Scientist: A lysine sits on a helix amid proline, leucines and glutamates at our site on small ribosomal subunit protein bS6, from Thermaceae. The target sequence is MPQYDLNVILSPNLDPAQIALEKDQIQAALERYKASVKHLDEWGSRRLAYPIEKDREGYFLMYTVEMEKEAANPLEKELLLRDNVRRVMIVRERQEAKVSKRSQAQRV

The starting nanobody, numbered sequentially rather than by an antibody scheme, is QVQLQESGGGLVQAGGSLRLSCKASGIILSGLMTTWYRQAPGKERELVALIIPEGYGNTVDSVKGRFTISRDNVQNTVYLEMNNLKPEDTAVYYCNAFNMRTGEDYWGQGTQVTVSS

Predicted starting complex, target first:
């Protein structure tokens, strides 16, 4: 089963209980799409290279997951349902190529 | 030939309700992920709600408690029930069906929802 980097940026203004809730929701979504977490590197608050909606910071959760390639789009859609999830980036172990394809998918 | 046809849009006063339908032909929605998006003038298209083949449905937080997504497998139709509508819900609403096995997706033409204050 292929591995993916799942990078989630949460709102910067969350308290620890709200962060825990968002992490629980992410876990539920991962289970729904049969994704297994290999590793979570919780980076926490970081400055953004450019603002996302008026925020200059975000709370970073860096997952490594195993899942079928077809799960990536539905998983991304589900995670973005939540207001506190500001950005989701899913990259197969070759991050440069996936980032470019994401930009192309929004041309139309 | 695959078609998704949205219907049920229209003009409604704030606080009112509408039910949008996304009827499919040429594909079976019960095996697909169906998503509603909306696009207001001058804004980017945004996610509203989704339902997966297993029947789990959910919405974005901004419409939580007001909108409900459901699927009727006999009619091959996905619905978006919209209650307590607000002027900020004014948009063209689009239905998307996504095949999680193949990666293919299909789009409808959209239906206009206009909420007057």
């Amino acid at each position: 089963m292929p591995q993916y980097d799942l990078n989630v940026i949460l709102s910067p203004n969350l308290d620890p209980a709200q962060i825990a809730l968002e992490k629980d929701q992410i876990q539920a979504a991962l289970e729904r799409y049969k994704a297994s977490v290999k590793h979570l590197d919780e980076w926490g608050s970081r400055r953004l290279a450019y603002p996302i909606e008026k925020d200059r910071e975000g709370y970073f959760l860096m997952y490594t997951v195993e899942m079928e390639k077809e799960a990536a789009n539905p998983l991304e859609k589900e995670l973005l349902l939540r207001d506190n999830v500001r950005r989701v980036m899913i990259v197969r172990e070759r991050q440069e190529a996936k980032v470019s394809k994401r930009s192309q998918a929004q041309r139309v | 030939q695959v078609q998704l046809q949205e219907s049920g849009g229209g003009l409604v006063q704030a606080g009112g309700s509408l039910r949008l339908s996304c009827k499919a032909s040429g594909i079976i929605l019960s095996g697909l992920m169906t998503t509603w998006y909306r696009q207001a003038p001058g804004k980017e298209r945004e996610l509203v709600a989704l339902i997966i083949p297993e029947g789990y449905g959910n919405t974005v937080d901004s419409v939580k408690g007001r909108f409900t997504i459901s699927r009727d497998n006999v009619q091959n139709t996905v619905y978006l029930e919209m209650n307590n509508l607000k002027p900020e819900d004014t948009a063209v609403y689009y239905c998307n069906a996504f095949n999680m096995r193949t990666g293919e997706d299909y789009w409808g033409q959209g239906t206009q929802v206009t909420v007057s204050s």

How do they meet?

Colleague: All structures and outcomes here are computed, not measured, and may be mistaken. That lysine, the target's Lys77, touches the binder's Met33, Leu47 and Leu50 and hydrogen-bonds to its Asn96. CDR2 covers the target's Arg32, Tyr33, Glu78 and Leu81, while CDR3 lies against Tyr33, Asn73 and Pro74. Each mutant is compared with the baseline, the best design so far.

Scientist: What happens with Y56N in CDR2 and R101Y in CDR3?

Colleague: The modelled interface deteriorates, and the mutant has no reliable placement. Tyr56 originally rests against the target's Arg32 and Glu78, whereas Arg101 only grazes its Glu70. Losing the ring may matter, but the pair doesn't separate the two effects.

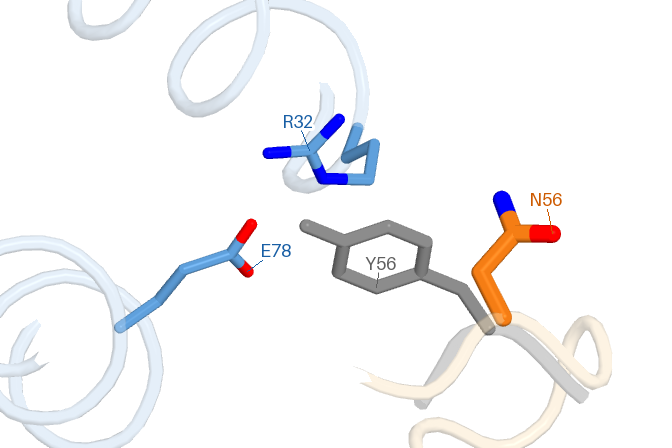
Y56N near the target's Arg32 and Glu78, with the old side chain gray, the new one orange and target residues blue. Here and below, any dashes link polar atoms that lie close in one sampled model; only those that persist from model to model count as bonds in the text.

Scientist: And N58R, in CDR2?

Colleague: It is predicted to weaken binding. Asn58 lies against the target's Leu81, while the arginine mutant's position is uncertain. A long, positive side chain may fit poorly beside that leucine.

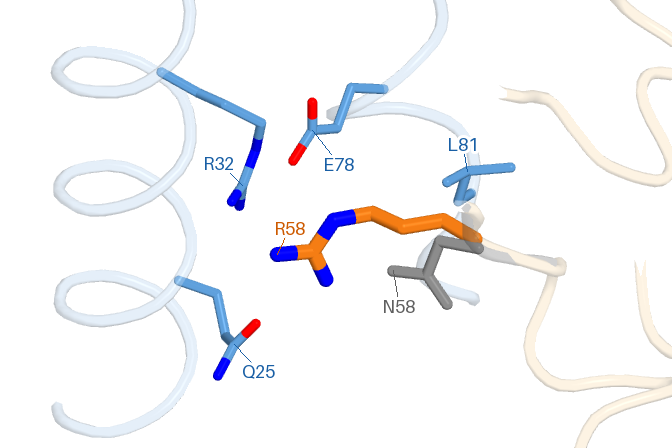
N58R overlaid on the baseline pose, with the target's Gln25, Arg32, Glu78 and Leu81.

Scientist: How about L50F with T59D, both in CDR2?

Colleague: The modelled interface deteriorates, leaving no dependable pose. Leu50 nestles among the target's Lys77, Glu78 and Leu81, and Thr59 skims Leu81. A rigid ring could crowd the first spot, or a charge could be unwelcome at the second.

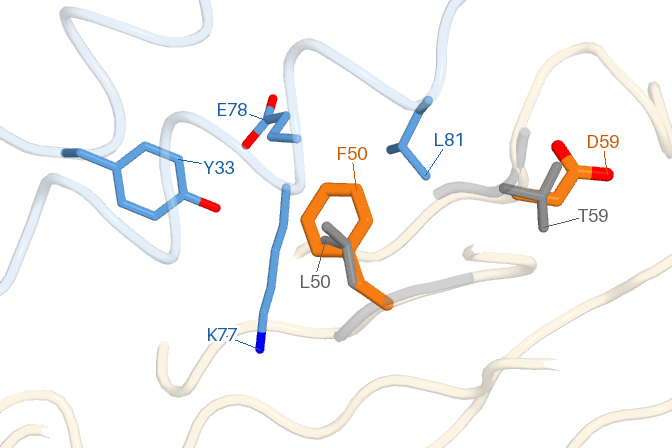
L50F and T59D overlaid on the baseline pose, with the target's Tyr33, Lys77, Glu78 and Leu81.

Scientist: What does T35D do in CDR1?

Colleague: Predicted binding is essentially unchanged. Thr35 hardly reaches the target's Lys77, whereas aspartate forms a salt bridge with it, and Tyr56 gains a hydrogen bond to the target's Arg32. However, Asn96 loses its bond to the lysine and Leu47 leaves the target's Leu80. The lysine seems to trade one partner for another, and the baseline stays.

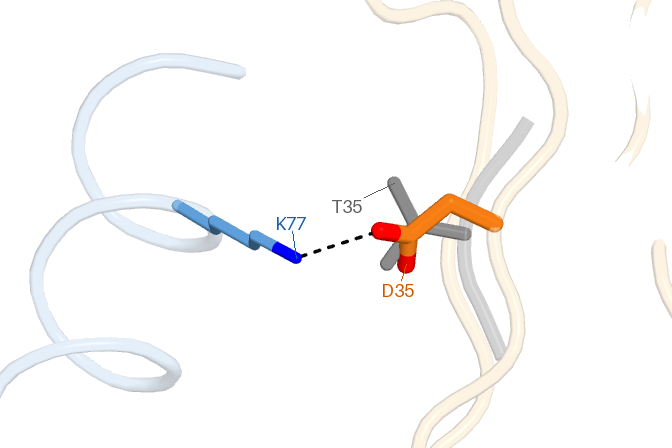
T35D beside the target's Lys77.

Scientist: What about T59S in CDR2 plus F98I in CDR3?

Colleague: Together they are predicted to weaken binding, and the complex can't be placed with confidence. Thr59 is marginal, but Phe98 lies against the target's Asn73 and Pro74. Aromatic faces pack well on proline rings, so branched isoleucine may be a poor replacement, though it isn't tested alone.

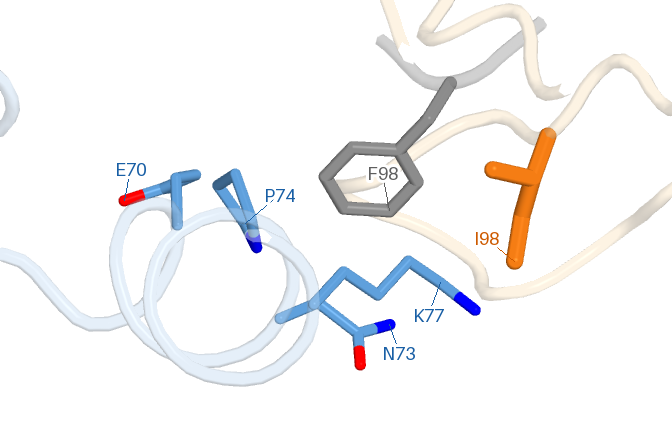
F98I near the target's Glu70, Asn73, Pro74 and Lys77.

Scientist: And Y56N combined with N58K?

Colleague: The modelled interface deteriorates, with no trustworthy pose. This removes the ring lying on the target's Arg32 and Glu78 and puts a long, positive side chain at the position that touches its Leu81. Either could be responsible.

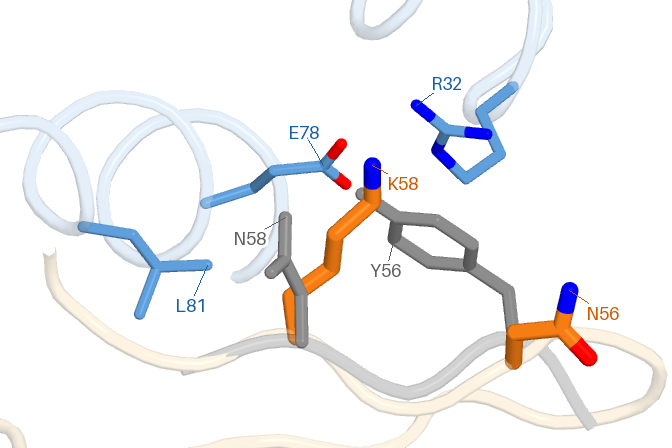
N58K and Y56N overlaid on the baseline pose, with the target's Arg32, Glu78 and Leu81.

Scientist: How do Y56F and F98L fare?

Colleague: Weaker binding is predicted, and the binder's placement is unresolved. Position 56, by the target's Arg32 and Glu78, keeps its ring but loses its hydroxyl. Position 98, by the target's Asn73 and Pro74, loses its ring altogether. I can't apportion the effect.

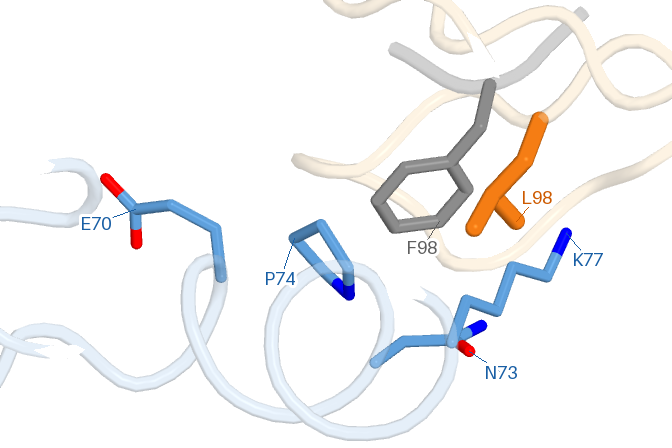
F98L near the target's Glu70, Asn73, Pro74 and Lys77.

Scientist: What comes of E54D in CDR2?

Colleague: The modelled interface improves, so this becomes the baseline. The side chain shortens and keeps its charge, but neither version holds a persistent contact with the target. Leu47 actually loses the target's Lys77 and Leu80, and Asn96 loses its bond to Lys77. The contacts don't explain the gain.

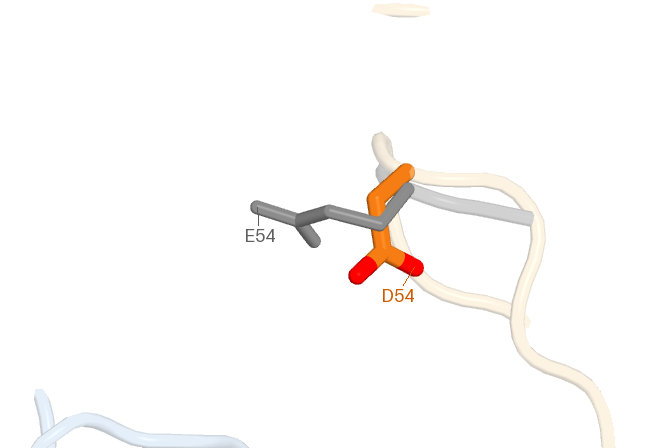
E54D, with no target residue close enough to be drawn.

Scientist: And F98Y on that baseline?

Colleague: It is predicted to strengthen binding and is carried forward. Phenylalanine here touches only the target's Asn73. Tyrosine also covers Pro74 and hydrogen-bonds to the backbone of Glu70. Meanwhile Leu47 and Asn96 regain the target's Lys77, and Met100 meets its Tyr33. The added hydroxyl plausibly anchors the ring and steadies its neighbours.

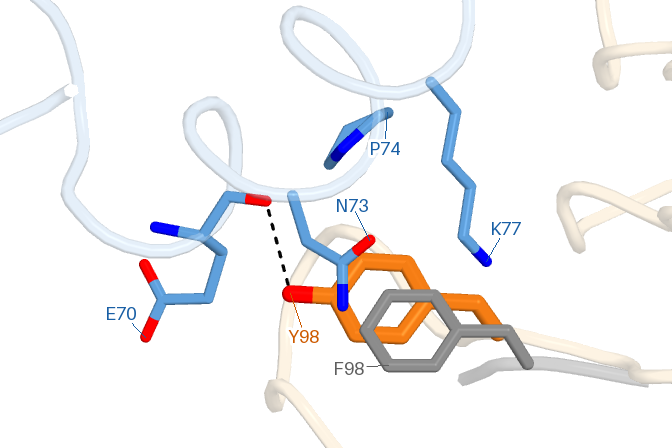
F98Y with the target's Glu70, Asn73, Pro74 and Lys77.

Scientist: What about M33F in CDR1 with L50M in CDR2?

Colleague: The modelled interface deteriorates sharply. Phe33 keeps methionine's contacts with the target's Tyr33 and Pro74 but loses Lys77. Met50 keeps the target's Lys77 and Glu78 but loses Leu81. Although Thr35 and Met100 gain contacts, Ile52 leaves the target's Arg32 and Tyr33, and Tyr56 loses a hydrogen bond to its Glu78. Reshaping these central side chains may push CDR2 out of place.

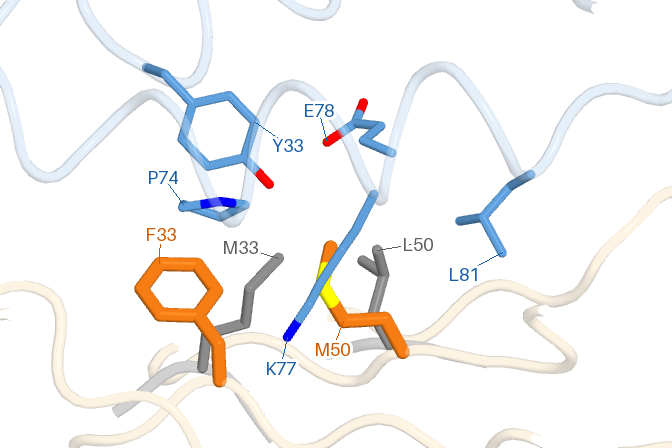
L50M and M33F with the target's Tyr33, Pro74, Lys77, Glu78 and Leu81.

Scientist: How does T35W with Y98Q turn out?

Colleague: That mutant is predicted to weaken binding greatly, and no convincing pose emerges. Tryptophan adds considerable bulk where threonine just brushes the target's Lys77. Glutamine can hydrogen-bond, but lacks the flat face that Tyr98 lays on the target's Asn73 and Pro74. Both could contribute.

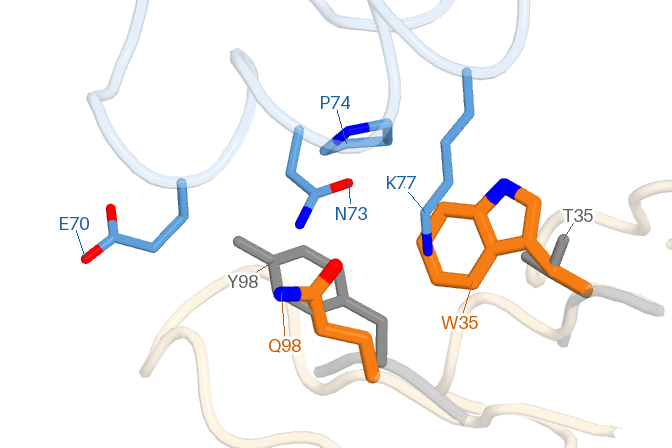
Y98Q and T35W overlaid on the baseline pose, with the target's Glu70, Asn73, Pro74 and Lys77.

Scientist: And M33V together with R101K?

Colleague: The modelled interface improves, and both substitutions join the baseline. Val33 touches only the target's Pro74, giving up Tyr33 and Lys77, and Lys101 drops arginine's faint contact with Glu70. In return, Tyr98 settles against the target's Glu70 and Met100 against its Ala71. Smaller side chains may let CDR3 sit closer, though neither substitution earns the credit alone.

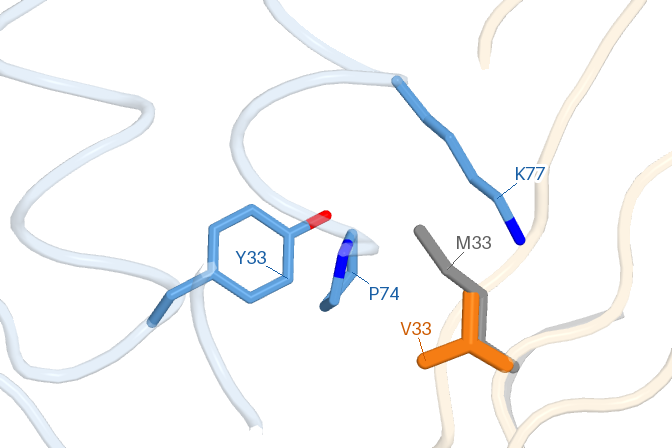
M33V with the target's Tyr33, Pro74 and Lys77.

Scientist: What does Y56N do by itself?

Colleague: Predicted binding weakens substantially. Tyrosine spans the target's Arg32 and Glu78, while asparagine scarcely reaches Arg32, and Leu47 also loses the target's Leu80. With the substitution isolated, tyrosine clearly matters in this model, probably because its broad ring can lie along those long, charged side chains.

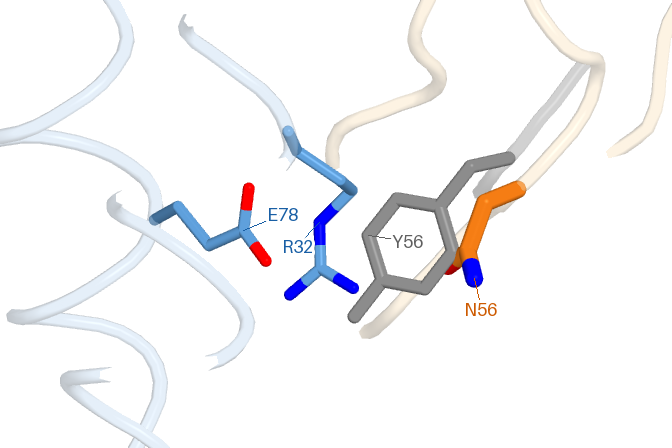
Y56N with the target's Arg32 and Glu78.

Scientist: What about Y56T with N96L in CDR3?

Colleague: The modelled interface deteriorates badly, and the pose is uncertain. Threonine is probably too short to replace the ring against the target's Arg32 and Glu78, and leucine's side chain cannot accept the hydrogen bond Asn96 takes from its Lys77. Their separate costs are unknown.

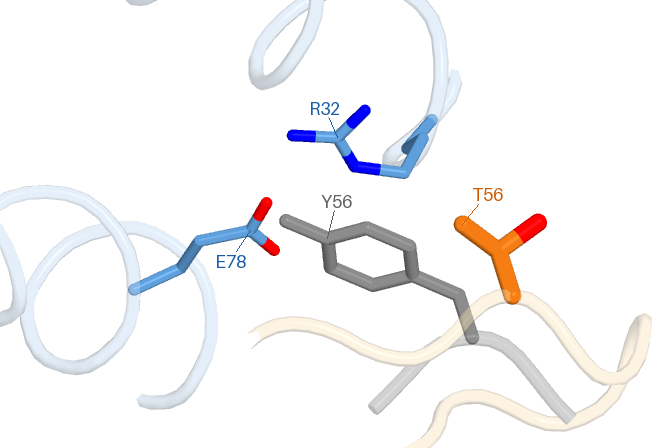
Y56T near the target's Arg32 and Glu78.

Scientist: And N58I?

Colleague: It is predicted to weaken binding. Isoleucine keeps asparagine's contact with the target's Leu81 and adds Glu78, but Leu47 loses Leu81 and Tyr56 loses Glu78. The branched, nonpolar side chain appears to gain its surface at its neighbours' expense.

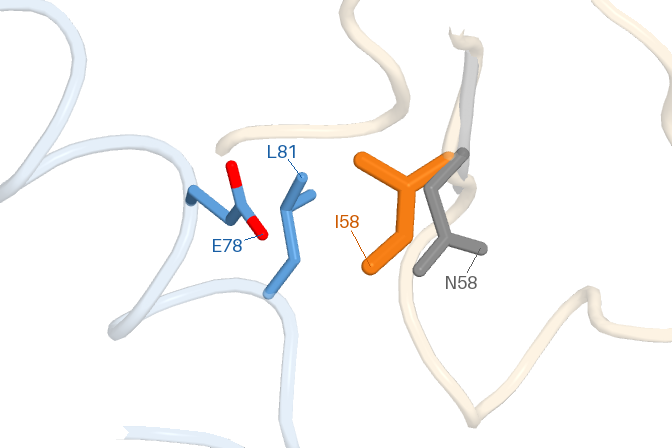
N58I with the target's Glu78 and Leu81.

Scientist: How about I52A with N58D, both in CDR2?

Colleague: The modelled interface improves, making this the baseline. Ala52 retains isoleucine's contacts with the target's Arg32 and Tyr33, while Asp58 only skims the Leu81 that asparagine rests on. Asp54 now lies against the target's Arg32 and forms a salt bridge, although Thr35 loses a hydrogen bond to its Lys77 and Leu50 leaves its Leu81. Trimming position 52 may let the loop approach the arginine, and the extra negative charge may help, but the effects aren't separated.

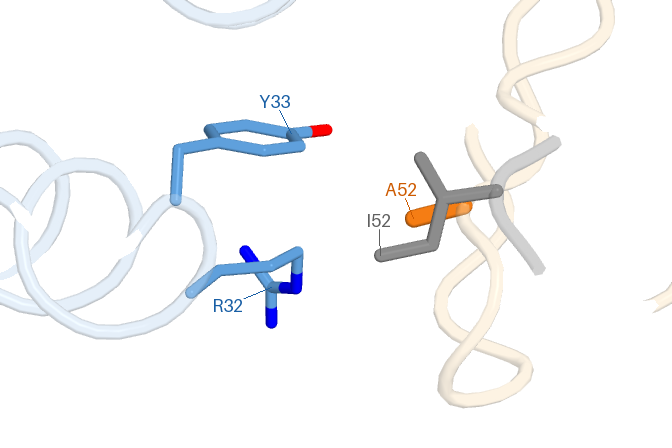
I52A with the target's Arg32 and Tyr33.

Scientist: Which design is best overall?

Colleague: That one, carrying M33V, I52A, E54D, N58D, F98Y and R101K. Its modelled interface is confidently placed and greatly improved over the start. Its sequence is QVQLQESGGGLVQAGGSLRLSCKASGIILSGLVTTWYRQAPGKERELVALIAPDGYGDTVDSVKGRFTISRDNVQNTVYLEMNNLKPEDTAVYYCNAYNMKTGEDYWGQGTQVTVSS

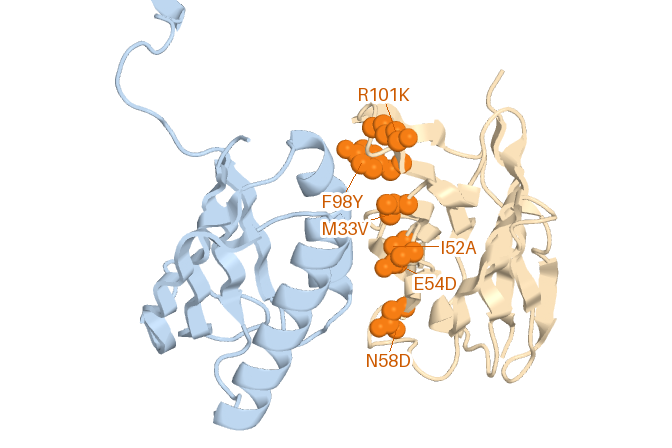
The final complex, with the target pale blue, the binder pale orange and side chains that differ from the start as orange spheres.

Scientist: So what does this target want from a binder?

Colleague: The predictions favor two tyrosines: Tyr56 across the target's Arg32 and Glu78, and Tyr98 on its Asn73 and Pro74, bonded to the Glu70 backbone. Between them, the target's Lys77 is flanked by Thr35, Leu47 and Leu50, with Asn96 as a hydrogen-bond acceptor. Met100 supplies nonpolar cover for the target's Tyr33, Ala71 and Pro74. In the framework, Val60 touches the target's Leu81 and Asp61 bonds to the backbone of Leu81 and Asp83, despite a like charge on the latter. Those three binder positions are never varied.

The predictions also favor aspartate at 54, within reach of the target's Arg32, and, on evidence from paired substitutions, small side chains at 33 and 52 and aspartate at 58. They disfavor replacing either tyrosine with a smaller side chain, and putting a positive or branched nonpolar residue at 58. Bulky rings at 33, 35 or 50 also look unpromising, though each appears only in a pair. A new contact that displaces an existing one may bring no predicted gain.